# Antibody replacements at the Macrodomain Ori protein interface

The target is Macrodomain Ori protein: MAESFTTTNRYFDNKHYPRGFSRHGDFTIKEAQLLERHGYAFNELDLGKREPVTEEEKLFVAVCRGEREPVTEAERVWSKYMTRIKRPKRFHTLSGGKPQVEGAEDYTDSDD

The starting antibody Fv, numbered sequentially along each chain: VH: EVQLVQSGAEVKKPGSSVKVSCKASGGTFDDYDISWVRQAPGQGLEWMGGIDLQRGTINYAQKFQGRVTITADESTSTAYMELSSLRSEDTAVYYCAREDVRHDSYIDSWGQGTLVTVSS VL: NFMLTQPHSVSESPGKTVTISCTRSSGSIGSSTVYWYQQRPGSAPTTVIYSNNKRPSGVPDRFSGSIDSSSNSASLTISGLKTEDEADYYCQSLDTSSPKAVFGGGTKLTVL

Predicted starting complex, target first:
Amino acid sequence: MAESFTTTNRYFDNKHYPRGFSRHGDFTIKEAQLLERHGYAFNELDLGKREPVTEEEKLFVAVCRGEREPVTEAERVWSKYMTRIKRPKRFHTLSGGKPQVEGAEDYTDSDD
Amino acid sequence: EVQLVQSGAEVKKPGSSVKVSCKASGGTFDDYDISWVRQAPGQGLEWMGGIDLQRGTINYAQKFQGRVTITADESTSTAYMELSSLRSEDTAVYYCAREDVRHDSYIDSWGQGTLVTVSS
Amino acid sequence: NFMLTQPHSVSESPGKTVTISCTRSSGSIGSSTVYWYQQRPGSAPTTVIYSNNKRPSGVPDRFSGSIDSSSNSASLTISGLKTEDEADYYCQSLDTSSPKAVFGGGTKLTVL
Repeated sequence: MAESFTTTNRYFDNKHYPRGFSRHGDFTIKEAQLLERHGYAFNELDLGKREPVTEEEKLFVAVCRGEREPVTEAERVWSKYMTRIKRPKRFHTLSGGKPQVEGAEDYTDSDD
Repeated sequence: EVQLVQSGAEVKKPGSSVKVSCKASGGTFDDYDISWVRQAPGQGLEWMGGIDLQRGTINYAQKFQGRVTITADESTSTAYMELSSLRSEDTAVYYCAREDVRHDSYIDSWGQGTLVTVSS
Repeated sequence: NFMLTQPHSVSESPGKTVTISCTRSSGSIGSSTVYWYQQRPGSAPTTVIYSNNKRPSGVPDRFSGSIDSSSNSASLTISGLKTEDEADYYCQSLDTSSPKAVFGGGTKLTVL
């Protein structure tokens, strides 16, 4: 049985979370730990630099592609992180608590 | 269409430094990775390092650690690679390459290359 | 740290099929995805295969990629060879233990 989201690399984001994921008000301690321990693998899978092997990983990739809604904690945390750093195509909601993402513009254009 | 335009060819003496620029046009500058790859005459491609502009992280190939510095200026959409303590074996064409951080990313643009000649 | 070994040169006649191998020296070829680049003389490289077996828009479907875990290798296959396919071809993978790109040594394809 292969373990999901294995990596030897800690994940960090010097641009949006220079003090670490838990010290900017966006993530609980458990969420921050998940990102630090598995975020590198989440990113590789999202970017297609790594093939998903386990069923959990395949479902995770489907969420990244917008084919499924997030269900697991890994899926929800990664989706939340992508939203908070404001990838232009995936986040332009005008009605909720929009995460503050530095350097991003708040667009409502048709590409979203 | 994204274009990467690099600075012009340079002739340098051993022991000096060179700084190559790579200006991106089109798209959002901070949504992709920039890699630097060199190619000595008649030889293959060699990765030197890269910068993840979305996360602000930089990685260098071990061979170049301590001699290479990669930086970027988001206001001018320009990445830079500086190689110090030049030797004759550093004579090569230096490429920048862009990888969009969208799903299933790949290098979708290469600069035209910058020939750096190191000779006494 | 690992190396990717390619044959120095291959040749084949127009209309035929050629396969270029890319063998990983240590660790599994499947631990990250494989990319293939074409470089014509005097030009910058271009991507012909990403994520093991996917093609960028505009790359003909006669270019295909595959992975063989038993030989710890990747392959680029070009069917229906044309004279315009004459170029140098490089494989590339990622070293996830020390995040860096690793290129194969390159293969000169001659179409005669």

All structures and binding effects here are computed predictions, best read as plausible guesses rather than measurements.

## The VH loops CDR-H2 and CDR-H3

Problem 1. Is VH Gln54Glu harmful or helpful?

Solution. Very harmful, the prediction suggests. Gln54, in CDR-H2, rests against target Ile85, whereas the glutamate variant has no reliable modelled pose. The side chains are similar in shape, so a negative charge beside a hydrophobic residue may be the difficulty. The starting design remains the parent sequence, the best so far, on which each round builds.

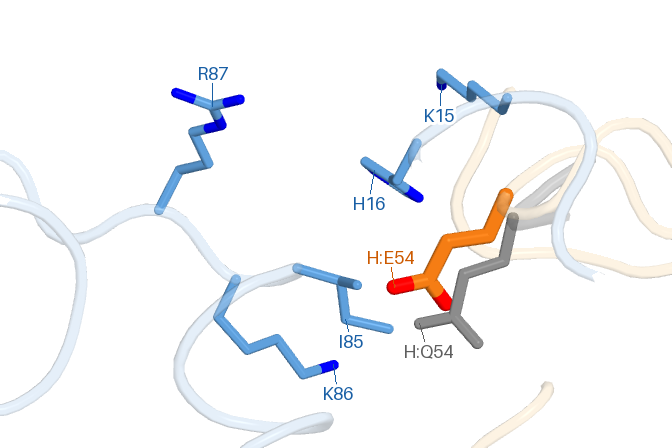
VH Gln54Glu near target Lys15, Ile85 and Arg87, with the old side chain gray, the new one orange and target residues blue. Here and below, any dashes link polar atoms that lie close in one sampled model; the discussion ignores those that don't recur across predictions.

Problem 2. Is the predicted effect of VH Arg55Asp/His103Tyr on affinity enhancing, neutral or detrimental?

Solution. Strongly detrimental. VH Arg55 lies against target Tyr11 and Asp13, while VH His103 hydrogen-bonds to target Asp46, Arg65 and the Cys64 backbone. The variant cannot be placed confidently. Aspartate might repel target Asp13, but neither replacement can be blamed alone.

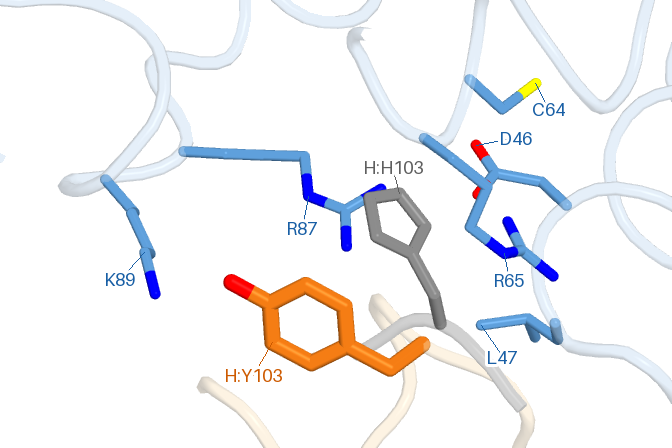
VH His103Tyr, overlaid on the parent pose near target Asp46, Cys64 and Arg65.

Problem 3. Would you expect VH Thr57Leu/VL Lys100Gln to make the antibody stick better?

Solution. Yes, predicted binding improves. VH Leu57 keeps threonine's contact with target Phe12, and VL position 100 has no persistent target contact before or after. A larger hydrophobic side chain plausibly suits the aromatic ring, though the two effects are not separated. Both replacements enter the parent sequence.

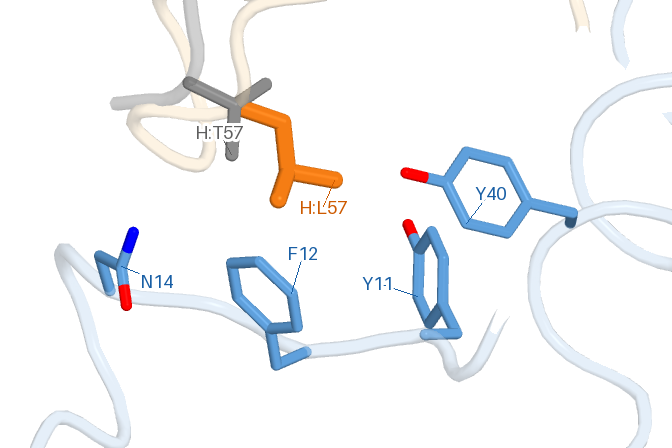
VH Thr57Leu beside target Tyr11, Phe12 and Tyr40.

Problem 4. Does VH Arg55His/Val101Ile weaken the interaction?

Solution. Yes, the modelled interaction weakens. VH His55 hydrogen-bonds to target Tyr11 instead of packing against it, and VH Ile101, like valine, only grazes target Leu47. VH Asp104 also loses its backbone hydrogen bond with that leucine. Either loss could matter.

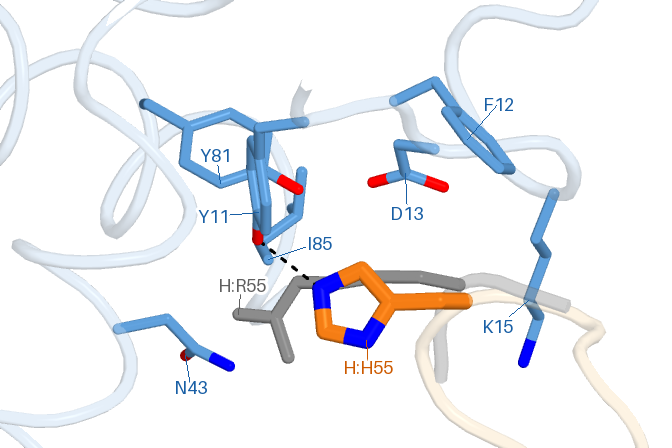
VH Arg55His beside target Tyr11, Asp13 and Lys15.

## Around target Leu47 and Lys49

Problem 5. Does VL Tyr35Leu hurt or help?

Solution. It is predicted to hurt badly. Tyr35, in CDR-L1, only brushes target Gly48 and Lys49, yet leucine leaves no dependable pose. Such light contacts do not explain so large a loss.

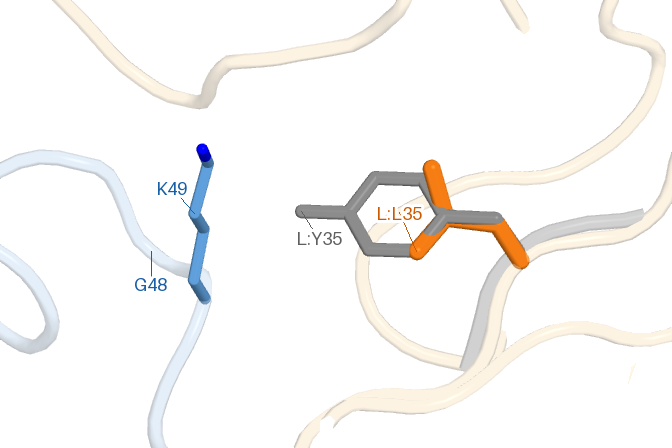
VL Tyr35Leu, overlaid on the parent pose near target Gly48 and Lys49.

Problem 6. Classify the computed effect of VH Arg102Phe/His103Phe on affinity: enhancing, neutral or detrimental?

Solution. Severely detrimental. In the parent sequence, VH Arg102 skims target Leu47 and VH His103 leans on target Arg65. With two phenylalanines, the pose becomes uncertain. This stretch of CDR-H3 may need polar groups, although the individual effects are unknown.

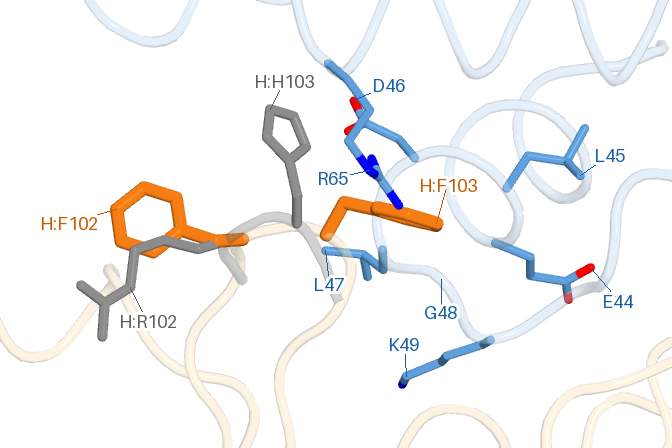
VH Arg102Phe/His103Phe, overlaid on the parent pose near target Asp46, Leu47 and Arg65.

Problem 7. In your view, does VL Tyr35Arg improve binding?

Solution. No, predicted binding stays roughly where it was. Arginine puts a positive charge near target Lys49, but VH Asp33 gains a salt bridge to that lysine, perhaps offsetting the repulsion. Given leucine's result, this position may need a long side chain with a polar end. The parent sequence keeps tyrosine.

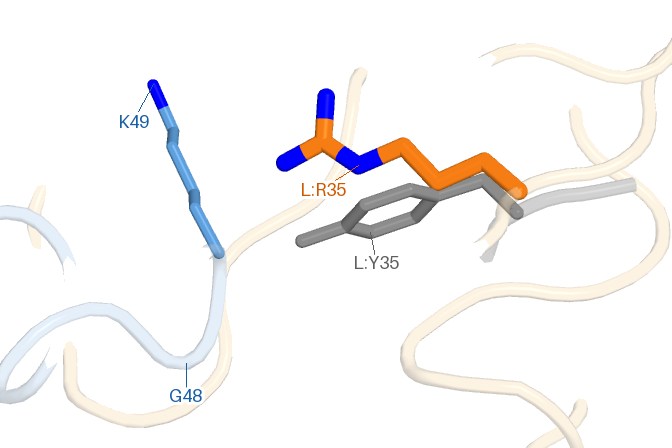
VL Tyr35Arg beside target Gly48 and Lys49.

Problem 8. Does VH Ser105Met weaken the interaction?

Solution. Yes, the predicted interaction weakens greatly. Ser105, in CDR-H3, nestles against target Leu47 and hydrogen-bonds to its backbone through both main chain and side chain. The variant has no trustworthy pose. Methionine lacks the hydroxyl and may be too large for so close an approach.

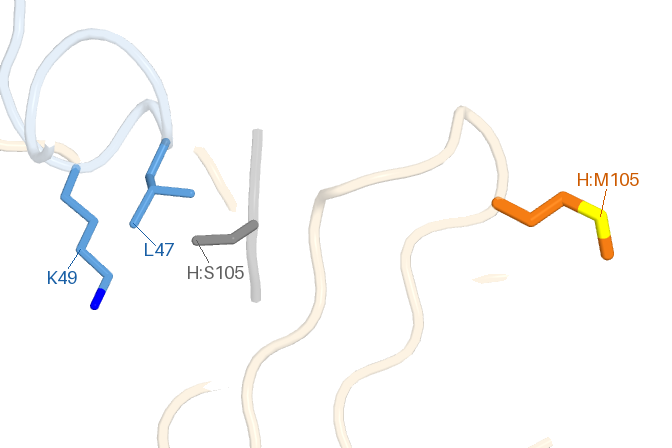
VH Ser105Met, overlaid on the parent pose near target Leu47 and Lys49.

## VH contacts with target Tyr11, Leu47 and Arg65

Problem 9. Is VH Arg55His alone harmful or helpful?

Solution. Very harmful, by prediction. Histidine hydrogen-bonds to target Tyr11 and Tyr81 but gives up arginine's packing against Tyr11 and its backbone bond with target Lys15. VL Thr33 also loses a hydrogen bond to the target Lys49 backbone. The new polar contacts seem a poor exchange.

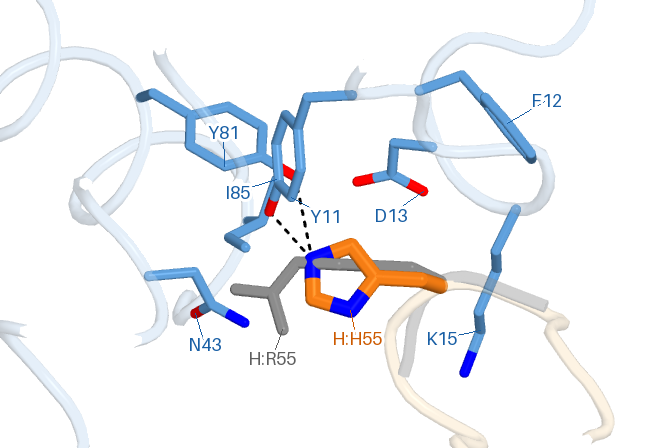
VH Arg55His among target Tyr11, Lys15 and Tyr81.

Problem 10. Is VH Ser105Phe expected to be enhancing, neutral or detrimental for affinity?

Solution. Highly detrimental. As with methionine, serine's close fit against target Leu47 gives way to an unreliable pose. There appears to be little room for bulk here.

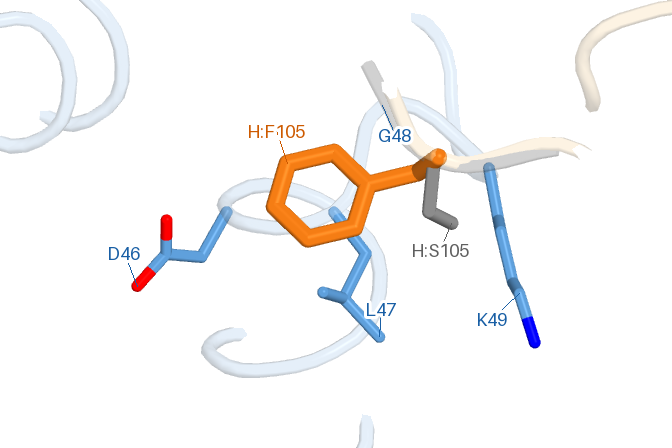
VH Ser105Phe, overlaid on the parent pose near target Leu47, Gly48 and Lys49.

Problem 11. Would you say VH Asp104Met makes the antibody hold the target better?

Solution. Yes, computed binding improves. Asp104, in CDR-H3, forms a salt bridge with target Arg65 and a backbone hydrogen bond with target Leu47. Methionine trades these for packing against the arginine, while VH Val101 settles onto the leucine. Nonpolar contact may be worth more here than a charge pair, which must shed water to form. The replacement joins the parent sequence.

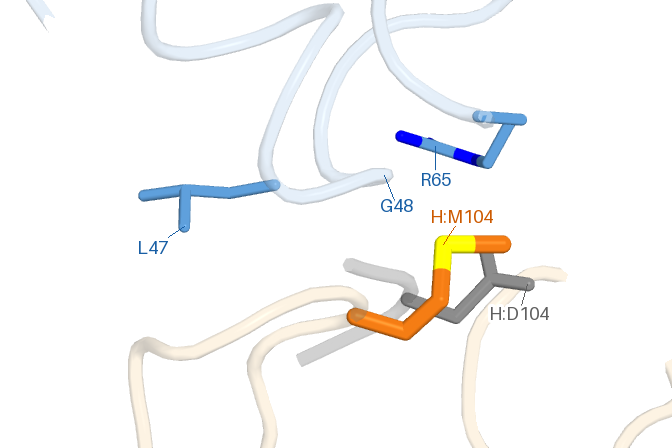
VH Asp104Met beside target Leu47, Gly48 and Arg65.

## The VL loop CDR-L3

Problem 12. Does VL Pro99Ser weaken the interaction?

Solution. No, the modelled interaction tightens. Serine preserves proline's contact with target Tyr40 and adds a hydrogen bond to target Glu44. Elsewhere, VL Ser97 gains a backbone bond with target Thr8, and VH Ser105 now meets target Lys49. A hydrogen-bond donor and a freer backbone may both contribute. This replacement is carried forward.

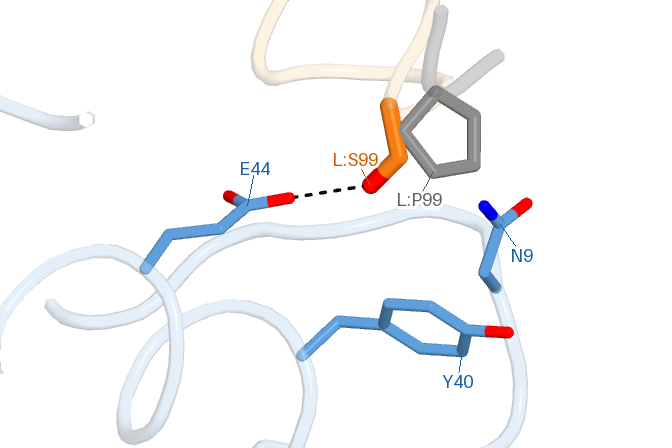
VL Pro99Ser beside target Asn9, Tyr40 and Glu44.

## The target Tyr11 and Leu47 patches

Problem 13. Is VH Arg55Gln/Val101Lys harmful or helpful?

Solution. Harmful, according to the prediction. VH Arg55 now hydrogen-bonds to target Tyr11 and Tyr81 as well as packing against Tyr11. Glutamine loses these contacts but keeps the backbone bonds. VH Lys101 scarcely touches target Leu47, where valine sits snugly. Lost packing at either site may outweigh a new salt bridge between VH Asp33 and target Lys49.

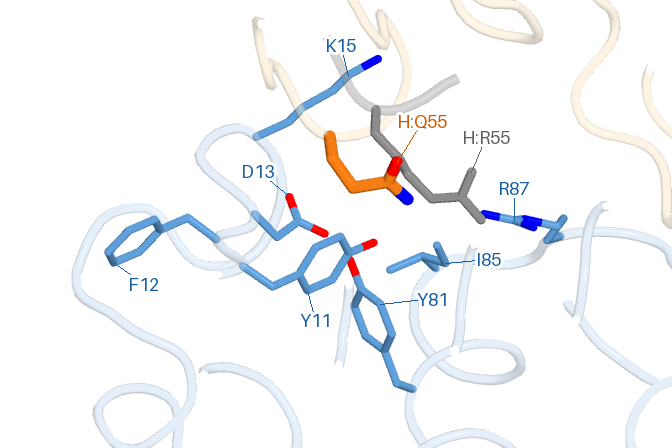
VH Arg55Gln among target Tyr11, Asp13 and Tyr81.

Problem 14. How would you classify VH Asp52Thr/Ser105Pro: enhancing, neutral or detrimental?

Solution. Detrimental to predicted affinity. VH Asp52 lightly touches target Tyr11 and Asn43, while threonine makes no lasting contact. VH Pro105 loses serine's backbone bond with target Leu47 and its packing against target Leu47 and Lys49. VL Thr33 also stops packing against that lysine. Proline's missing amide hydrogen is a plausible cause, but this round does not isolate it.

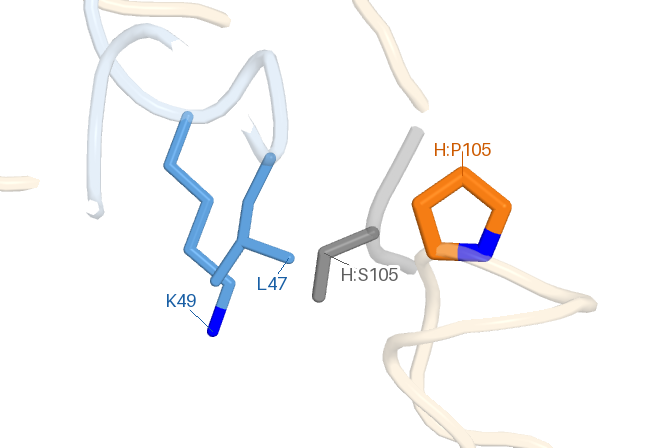
VH Ser105Pro beside target Leu47 and Lys49.

Problem 15. Do you think VH Arg55Ile makes the antibody stick better?

Solution. No, modelled binding is about the same. Isoleucine drops the hydrogen bonds to target Tyr11 and Tyr81, yet retains packing against target Tyr11 and Asp13 and backbone bonds with target Asn14 and Lys15. Histidine and glutamine both lose the Tyr11 packing, so it probably matters more than charge. Arginine stays in the parent sequence.

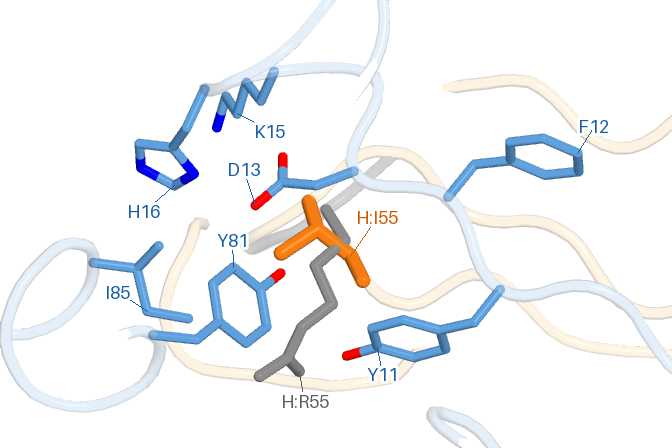
VH Arg55Ile among target Tyr11, Asp13 and Tyr81.

## The VL loop CDR-L1

Problem 16. Does VL Ser32Asp weaken the interaction?

Solution. Yes, the computed interaction is far weaker. Serine sits at the fringe of target Lys49, Arg50 and Glu51, and aspartate yields no convincing pose. Repulsion from target Glu51 is possible, but with two basic residues also nearby, the contacts leave the cause open.

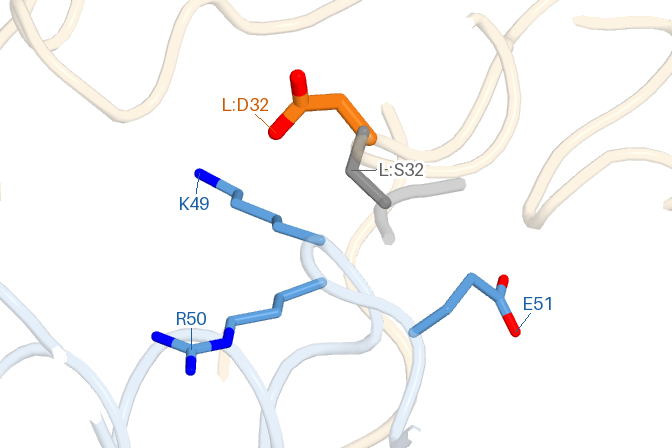
VL Ser32Asp beside target Lys49, Arg50 and Glu51.

## The whole interface

The best design carries VH Thr57Leu/Asp104Met and VL Pro99Ser/Lys100Gln, from rounds 3, 11 and 12. It is predicted to bind far better than the start, with a confidently modelled interface.

Its sequence is: VH: EVQLVQSGAEVKKPGSSVKVSCKASGGTFDDYDISWVRQAPGQGLEWMGGIDLQRGLINYAQKFQGRVTITADESTSTAYMELSSLRSEDTAVYYCAREDVRHMSYIDSWGQGTLVTVSS VL: NFMLTQPHSVSESPGKTVTISCTRSSGSIGSSTVYWYQQRPGSAPTTVIYSNNKRPSGVPDRFSGSIDSSSNSASLTISGLKTEDEADYYCQSLDTSSSQAVFGGGTKLTVL

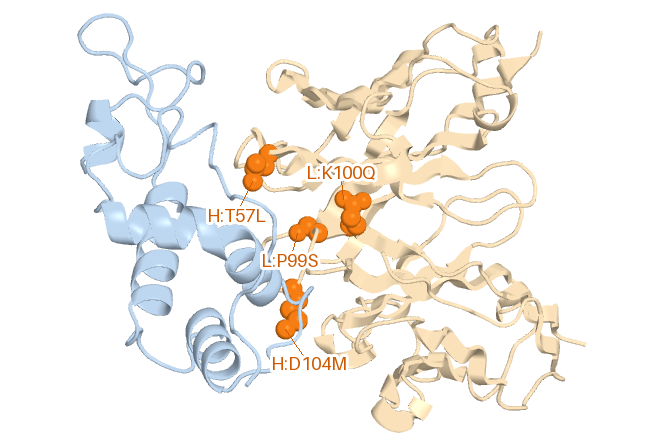
The final complex, with the target pale blue, the antibody pale orange and side chains that differ from the start as orange spheres.

The predictions favor nonpolar packing supported by backbone hydrogen bonds. At VH position 55, arginine or isoleucine supplies the hydrocarbon surface that target Tyr11 seems to need. VH Leu57 lies against target Tyr11, Phe12 and Tyr40, though its benefit is seen only together with VL Gln100. Around target Leu47, they favor hydrophobic VH Val101, small VH Ser105, and methionine over aspartate at VH position 104.

Polar contacts complete the modelled site. Acidic VH Asp30 and Glu74 pair with target Lys15, and VH Glu99 with target Lys49. VL Thr33 hydrogen-bonds to the target backbone at Gly48 and Lys49, and small, polar VL Ser99 to target Glu44.

The predictions disfavor bulk at VH position 105, histidine at VH position 55, leucine at VL position 35, and acidic side chains at VH position 54 or VL position 32. Replacing VH His103 with phenylalanine or tyrosine, or VH Ser105 with proline, also looks risky, though that evidence comes only from paired replacements.